Mutating a nanobody against a Methanobacterium HTH arsR-type domain-containing protein

The target, an HTH arsR-type domain-containing protein from Methanobacterium: MTVVLRELLGDSTKLSVLEELIERWGEPLTVDEIASISEVPVDVARDHLRELEAIGIVVASDEKYTLNKRDERAKALQILENEEYVRIAENSLKS

The starting nanobody, numbered sequentially along its chain: EVQLVESGGGLVQAGGSLRLSCVASGISSGRYYIAWYRQPPGNERDWVATITTVIPSYADSVKGRFTVSRDNAKNTLYLQMNSLEPEDTATYYCWDIKRQIWGQGTLVTVSS

In silico complex, binder last:
């Protein structure tokens, strides 16, 4: 599965997890659900989620993780992913 | 396993409106940032519109006339086309960029 921000920020499993949370914009998800949709191992996803929660961009409640919609970094990442998505879409067929 | 099926194409007079649907099947969850493209007869496929979670984007040629929207309950993306012109005649496709999957297309013919 493609990381949208890959060309700007490089590939990483943490970025894969973060993009899925951004794209669902505040939908609470379990670690297993996040691991499945981001296509990373559950233990890797769990570690990433704990790291993201520690810096406050993700909030944990009732065994689910949610993107912190009030976090300005989350808002900035949503805009950045959208701009890359549009660039990729607009450029994918130009030749 | 993911499939995209476009529908809603047909013949319409210039100035008319048409709404296209792109139904995604096999998606249990996850990314379905889907873009609309069109291919006029005898020409290359061009990008038309994209919607992410909240932010739509449009090609300059359709801004103000076309609107993309989504119904998550139906796993369906819509393209509302207003003020149609003969140059909008094309086969319209949806494309899932992350999965690299195209739909089969739906033909729109705009007569003068």
């Amino acid at each position: 599965m493609t990381v949208v921000l890959r060309e700007l920020l490089g590939d990483s499993t943490k970025l894969s997890v973060l993009e899925e949370l951004i794209e669902r914009w505040g939908e609470p998800l379990t670690v297993d659900e996040i691991a499945s949709i981001s296509e990373v191992p559950v233990d890797v996803a769990r570690d990433h989620l704990r790291e993201l929660e520690a810096i406050g961009i993700v909030v944990a409640s009732d065994e689910k993780y949610t993107l912190n919609k009030r976090d300005e970094r989350a808002k900035a990442l949503q805009i950045l992913e959208n701009e890359e998505y549009v660039r990729i879409a607009e450029n994918s067929l130009k030749s | 396993e993911v499939q995209l099926v476009e529908s809603g194409g047909g013949l319409v007079q210039a100035g008319g409106s048409l709404r296209l649907s792109c139904v995604a099947s096999g998606i249990s969850s996850g990314r379905y940032y889907i873009a609309w493209y069109r291919q006029p007869p005898g020409n290359e496929r061009d990008w038309v519109a994209t919607i992410t979670t909240v932010i739509p984007s449009y090609a300059d040629s359709v801004k103000g006339r076309f609107t993309v929207s989504r119904d998550n309950a139906k796993n369906t993306l819509y393209l509302q086309m207003n003020s149609l012109e003969p140059e909008d005649t094309a086969t319209y496709y949806c494309w899932d960029i992350k999965r690299q999957i195209w739909g089969q297309g739906t033909l729109v013919t705009v007569s003068s």

Every structure and binding effect described here was predicted by computer, not measured.

Trial 1. Y33N, V54N and K98L were made together. The nanobody's Tyr33 had rested against target Glu23, Glu81 and Tyr85, Val54 had grazed target Gln78, and Lys98 had formed salt bridges with target Glu19 and Glu23. Predicted affinity decreased. No reliable pose emerged, but losing both an aromatic ring and a complementary charge was a plausible cause.

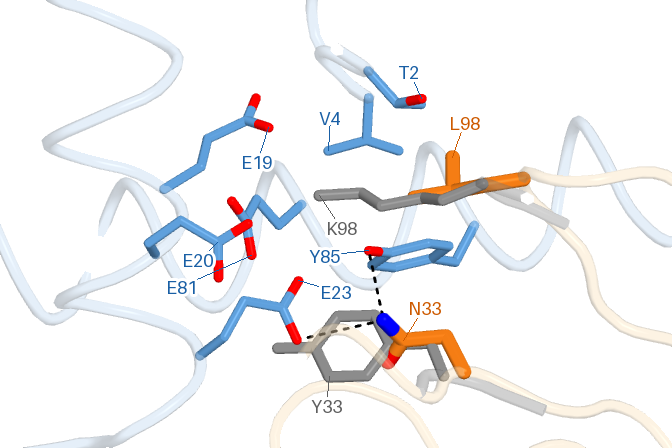
K98L and Y33N near target Glu19, Glu23, Glu81 and Tyr85, with old side chains gray, new ones orange and target residues blue. In every panel, a dashed line is a polar contact in that particular model; the description keeps to bonds found in a majority of the models.

Trial 2. G30P, I55W and K98R altered a glycine beside target Arg24, an isoleucine against target Asn82, and the salt-bridging lysine. Predicted binding hardly changed. Arg98 kept both bridges and added one to target Glu20, while Pro30 and Trp55 found no lasting partners. Gains and losses may have cancelled, and the starting design stayed.

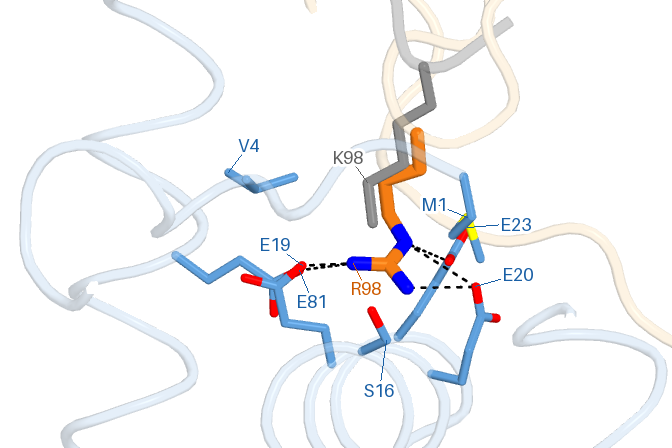
K98R among target Met1, Val4, Glu19, Glu20 and Glu23.

Trial 3. Y33R replaced the ring beside target Glu23, I34V a residue whose backbone bonded to target Tyr85, and R99K one that brushed target Met1. The variant came out level in the prediction and was not kept. Arg33 still touched target Tyr85 and formed a salt bridge with Glu23, while Lys99 paired with target Glu39. These charge pairs perhaps made up for the ring.

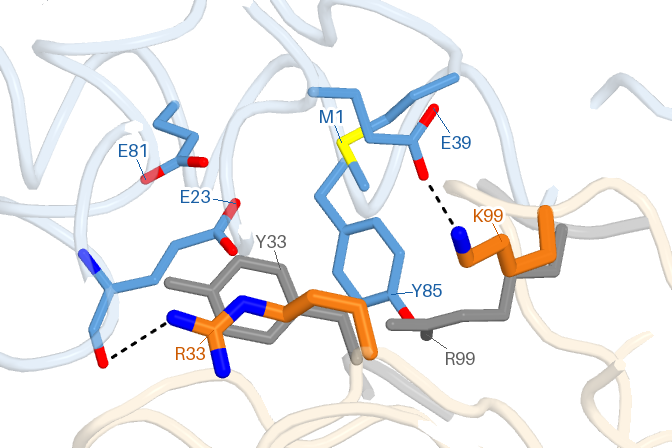
Y33R and R99K with target Met1, Glu23, Glu39 and Tyr85.

Trial 4. G30S and S57T slightly enlarged residues next to target Arg24 and Val86, respectively. Predicted affinity held about steady, so neither was retained. Ser30 hydrogen-bonded to target Arg24 and Thr57 stayed on target Val86. The new bond may have added little because it replaced bonds to water.

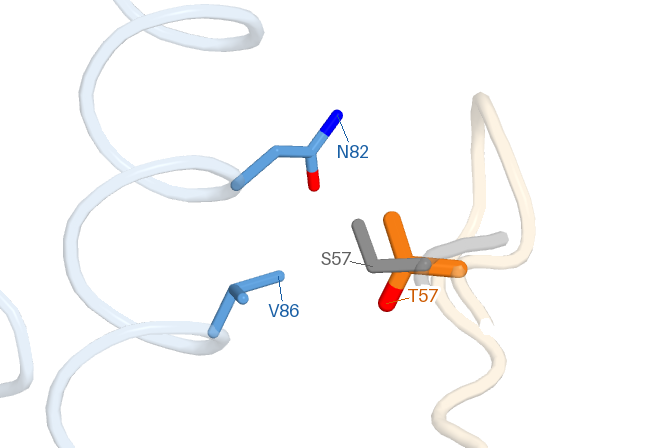
S57T beside target Asn82 and Val86.

Trial 5. Y33K and T52K put lysines in place of two residues that lay against target Tyr85, with Thr52 also hydrogen-bonded to target Asn82. The pair was predicted to impair binding. The complex could not be placed with confidence, though two long, charged chains probably suited this patch less than a ring and a compact hydroxyl-bearing residue.

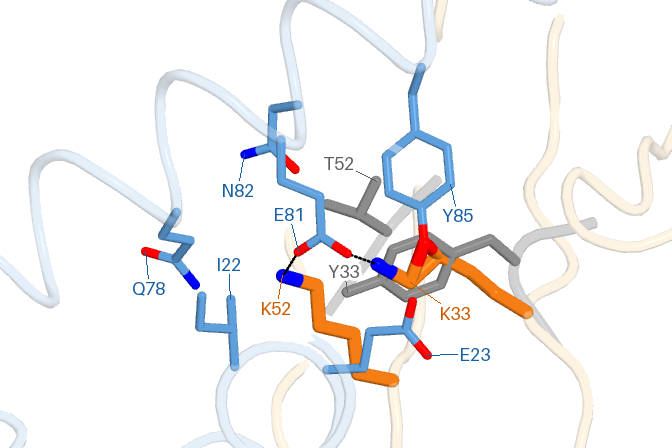
Y33K and T52K near target Glu23, Glu81, Asn82 and Tyr85.

Trial 6. R31I, I97D and K98L came next. Arg31 had skimmed target Glu23 and Arg24, Ile97 had nestled against target Tyr85, Ile88 and Ala89, and Lys98 had paired with the target's glutamates. Predicted affinity decreased sharply, and no dependable pose was found. A carboxylate facing a hydrophobic patch was likely costly, especially with the neighbouring positive charge gone.

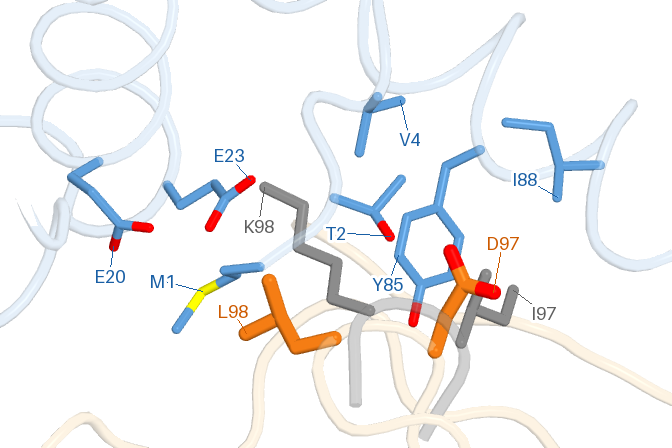
K98L and I97D, laid onto the earlier design's pose, near target Glu20, Glu23, Tyr85 and Ile88.

Trial 7. Y33L, I55Q and K98S exchanged the ring on target Tyr85, the isoleucine on target Asn82 and the lysine at target Glu19 and Glu23. This variant came out behind in the prediction. Its geometry was uncertain, but as in trial 1, neither replacement at 33 or 98 could offer the acidic surface a positive charge.

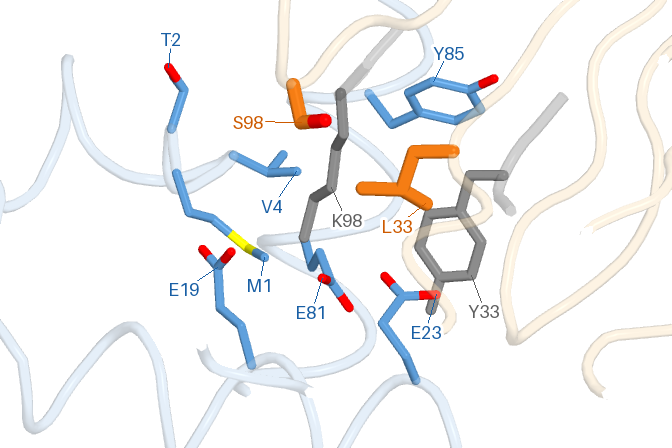
K98S and Y33L with target Glu19, Glu23, Glu81 and Tyr85.

Trial 8. V54L lengthened a residue that scarcely reached target Gln78, and S57K one that sat on target Val86. Predicted affinity increased, making this the best design so far. Leu54 now lay across target Gln78, Ile79 and Asn82, and Lys57 remained on target Val86. Leucine's longer reach was a likely contributor, although neither mutation was tested alone.

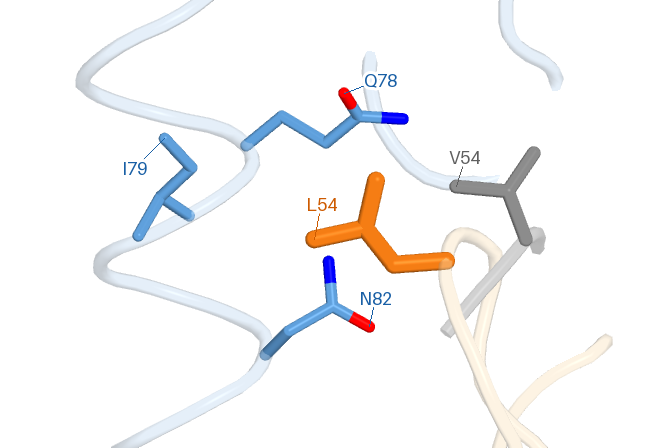
V54L beside target Gln78, Ile79 and Asn82.

Trial 9. Y33L and K98P were applied to that design, in which Tyr33 hydrogen-bonded to target Glu81 and Asn82, and Lys98 bridged to target Glu19, Glu20 and Glu23. The variant fell far behind in the prediction. There was no trustworthy pose, but neither new side chain could make those polar interactions, and proline may also have distorted the CDR3 loop.

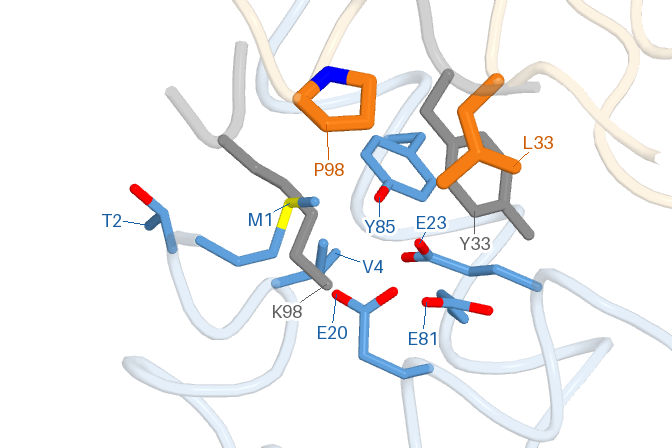
Y33L and K98P near target Glu20, Glu23, Glu81 and Tyr85.

Trial 10. S28T, G30K and Y33D all fell in CDR1. Ser28 had no regular partner, Gly30 lightly touched target Arg24, and Tyr33 lay against target Glu23, Glu81, Asn82 and Tyr85. The set was predicted to impair binding. With the pose unresolved, one reasonable guess was repulsion between Asp33 and the target's glutamates.

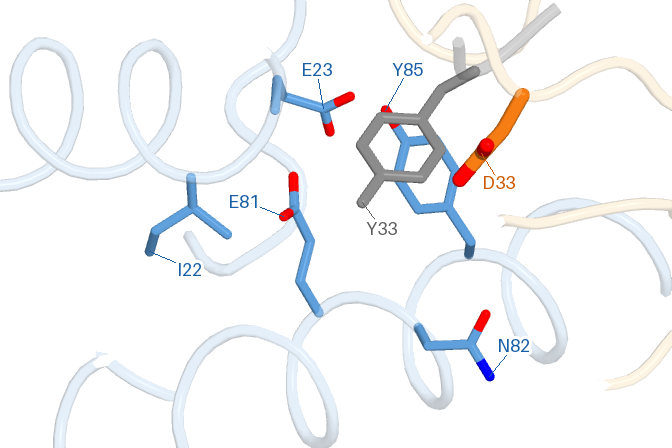
Y33D among target Glu23, Glu81, Asn82 and Tyr85.

Trial 11. S28T and P56K changed two residues without steady target contacts. Predicted affinity increased greatly, and both were carried forward. Thr28 only grazed target Arg24 and Ile37, and Lys56 had no lasting contact, so direct interactions did not explain the gain. The loops may have settled differently, since Leu54 gained a backbone hydrogen bond to target Asn82 and Thr50 reached target Ala89.

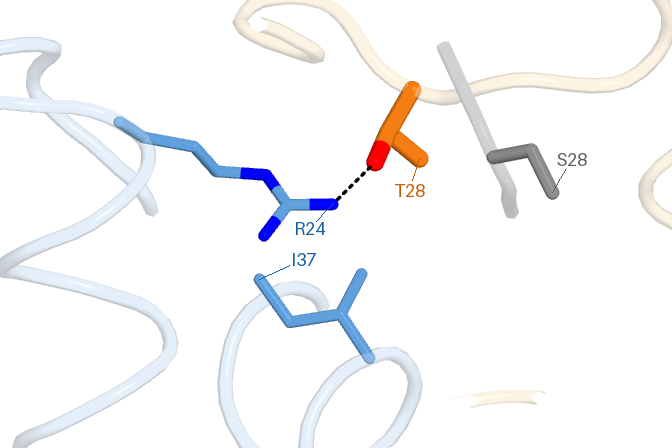
S28T near target Arg24 and Ile37, with the old binder laid onto the new pose.

Trial 12. T52L replaced the threonine hydrogen-bonded to target Asn82, and I55V shortened a side chain spanning target Asn82, Glu83 and Val86. Together they were predicted to impair binding severely. Leu52 kept its packing but lost the hydrogen bond, and Val55 made only glancing contact. Either loss could have loosened CDR2 on this target helix.

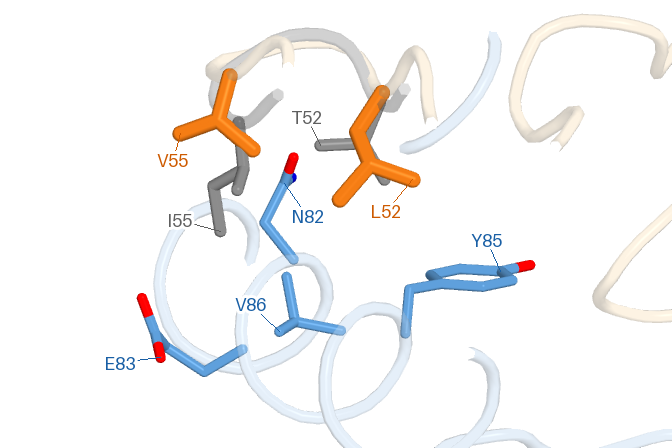
T52L and I55V against target Asn82, Glu83, Tyr85 and Val86.

Trial 13. S29F changed a serine hydrogen-bonded to target Arg24 and Glu27, while L54G changed the leucine covering target Gln78, Ile79 and Asn82. A large decrease in predicted affinity followed. Both new residues hardly met the target, and the nanobody's Thr52 lost its bond to target Asn82. Stripping away leucine's packing probably mattered, as the serine's lost bonds may have.

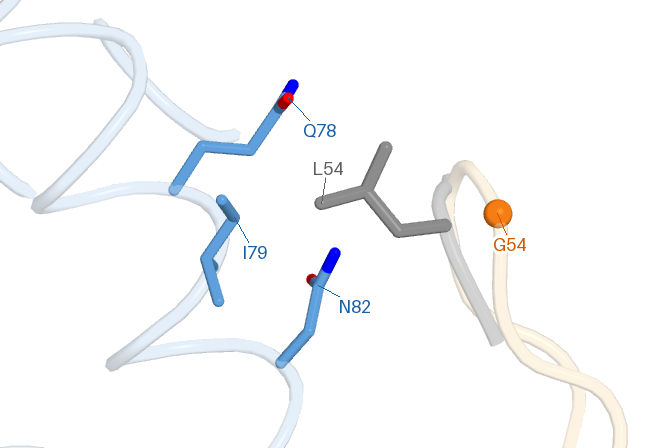
L54G beside target Gln78, Ile79 and Asn82.

Trial 14. Y33T and L54V put smaller, branched residues in place of the tyrosine bonded to target Glu81 and Asn82 and the leucine on target Gln78, Ile79 and Asn82. The design came out behind in the prediction. Thr33 made no steady contact, and Val54 held only target Asn82. Both seemed too short to cover the same surface.

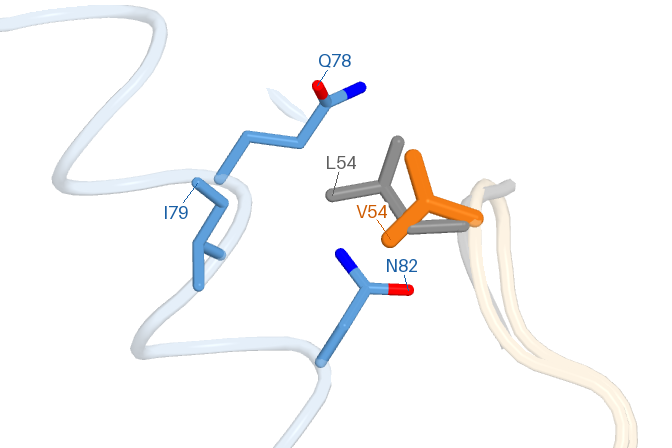
L54V with target Gln78, Ile79 and Asn82.

Trial 15. L54Y and K98L swapped that same leucine and the lysine bridging target Glu19, Glu20 and Glu23. Predicted affinity decreased steeply. Tyr54 touched only target Gln78, while Leu98 leaned on target Thr2 and Val4 without any salt bridges. Hydrophobic contact apparently could not replace the charge, and the ring may have fitted poorly at 54.

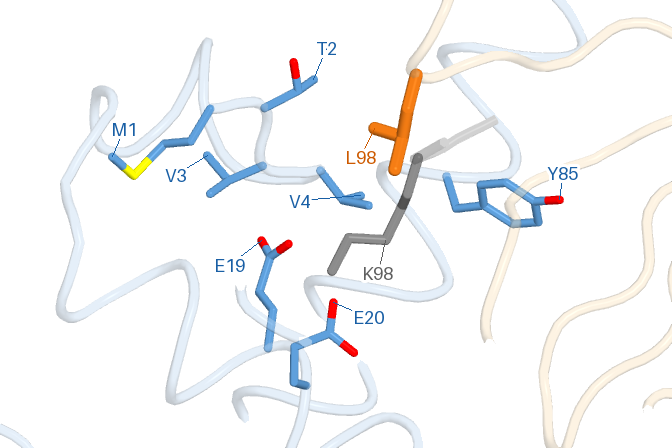
K98L near target Thr2, Val4, Glu19 and Glu20.

Trial 16. G30D and Q100D changed peripheral residues: Gly30 had brushed target Glu23, Arg24 and Glu27, and Gln100 had brushed target Thr2. The mutations were predicted to impair binding. Neither aspartate found a stable partner, and Ser29 lost its backbone bond to target Arg24. Extra negative charge may have been unwelcome near so many glutamates.

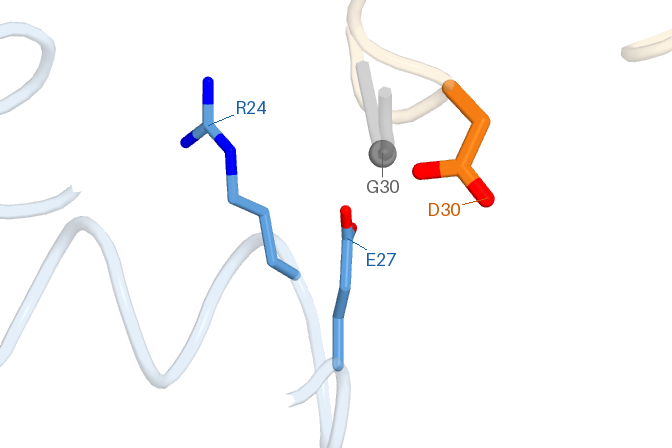
G30D beside target Arg24 and Glu27.

Trial 17. S29Y, R31N and I97L were combined. Ser29 had bonded to target Arg24 and Glu27, Arg31 had sat near target Arg24, and Ile97 had contacted target Tyr85, Ile88 and Ala89. The variant came out ahead in the prediction and became the best design so far. Tyr29 spread over target Glu27, Leu29, Glu33 and Ile37 and hydrogen-bonded to Glu33, Asn31 made no steady contact, and Leu97 kept isoleucine's partners. The added surface and relief of arginine repulsion could both have helped.

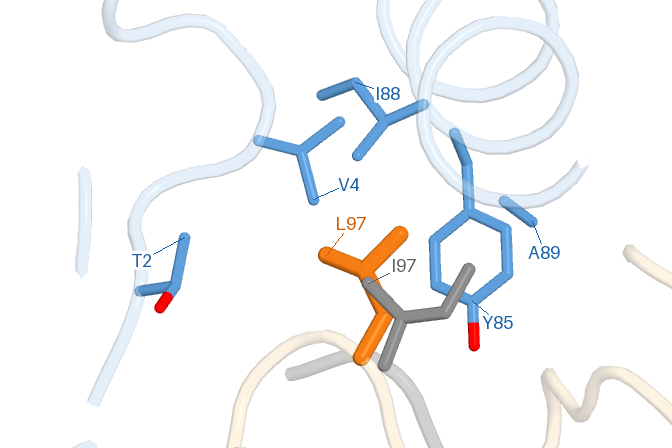
I97L against target Tyr85, Ile88 and Ala89.

Trial 18. Y29S, G30D and L97I altered the tyrosine bonded to target Glu33, the glycine whose backbone now bonded to target Arg24, and the leucine on target Tyr85, Ile88 and Ala89. Predicted affinity decreased. Ser29 made only faint contact, Asp30 lost the backbone bond, and Ile97 touched the same residues as leucine. That suggested the two CDR1 mutations as the cause, without separating them.

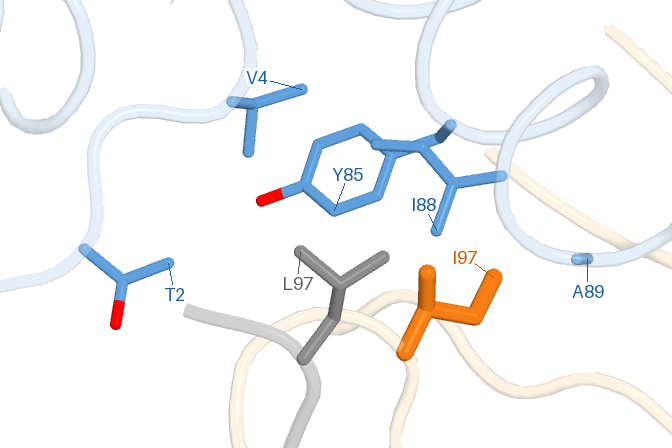
L97I against target Tyr85, Ile88 and Ala89.

The best design overall came from trial 17 and carried S28T, S29Y, R31N, V54L, P56K, S57K and I97L. It came out far ahead of the start in the prediction, with a confidently modelled interface.

Its sequence: EVQLVESGGGLVQAGGSLRLSCVASGITYGNYYIAWYRQPPGNERDWVATITTLIKKYADSVKGRFTVSRDNAKNTLYLQMNSLEPEDTATYYCWDLKRQIWGQGTLVTVSS

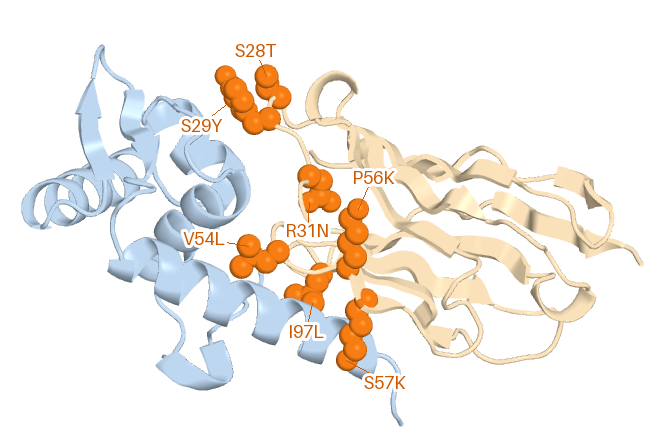
The whole final complex, with the target pale blue, the nanobody pale orange and side chains that differ from the start as orange spheres.

The predictions favored a positive charge at nanobody position 98, lysine or arginine, facing target Glu19, Glu20 and Glu23. At 33 they favored tyrosine, reaching from target Glu23 to Glu81, Asn82 and Tyr85, although arginine was tolerated in one combination. Along the target helix from Gln78 to Ala89, they preferred a small hydrogen-bonding threonine at nanobody position 52 and aliphatic side chains with enough reach: leucine at 54, isoleucine at 55, and either at 97. The nanobody's Tyr29 extended the interface to target Glu33 and Ile37, and its Lys57 paired with target Glu90. Framework residues Tyr37, Arg45 and Trp102, never varied, covered target Leu93. Nanobody Thr28 and Lys56 were favored as a pair, for reasons the contacts left unclear.

Since mutations always came in groups, the warnings were inferences too. The predictions disfavored designs with an uncharged residue at 98, aspartate near the target's acidic or hydrophobic patches, smaller side chains at 33, or glycine, valine or tyrosine in place of the nanobody's Leu54.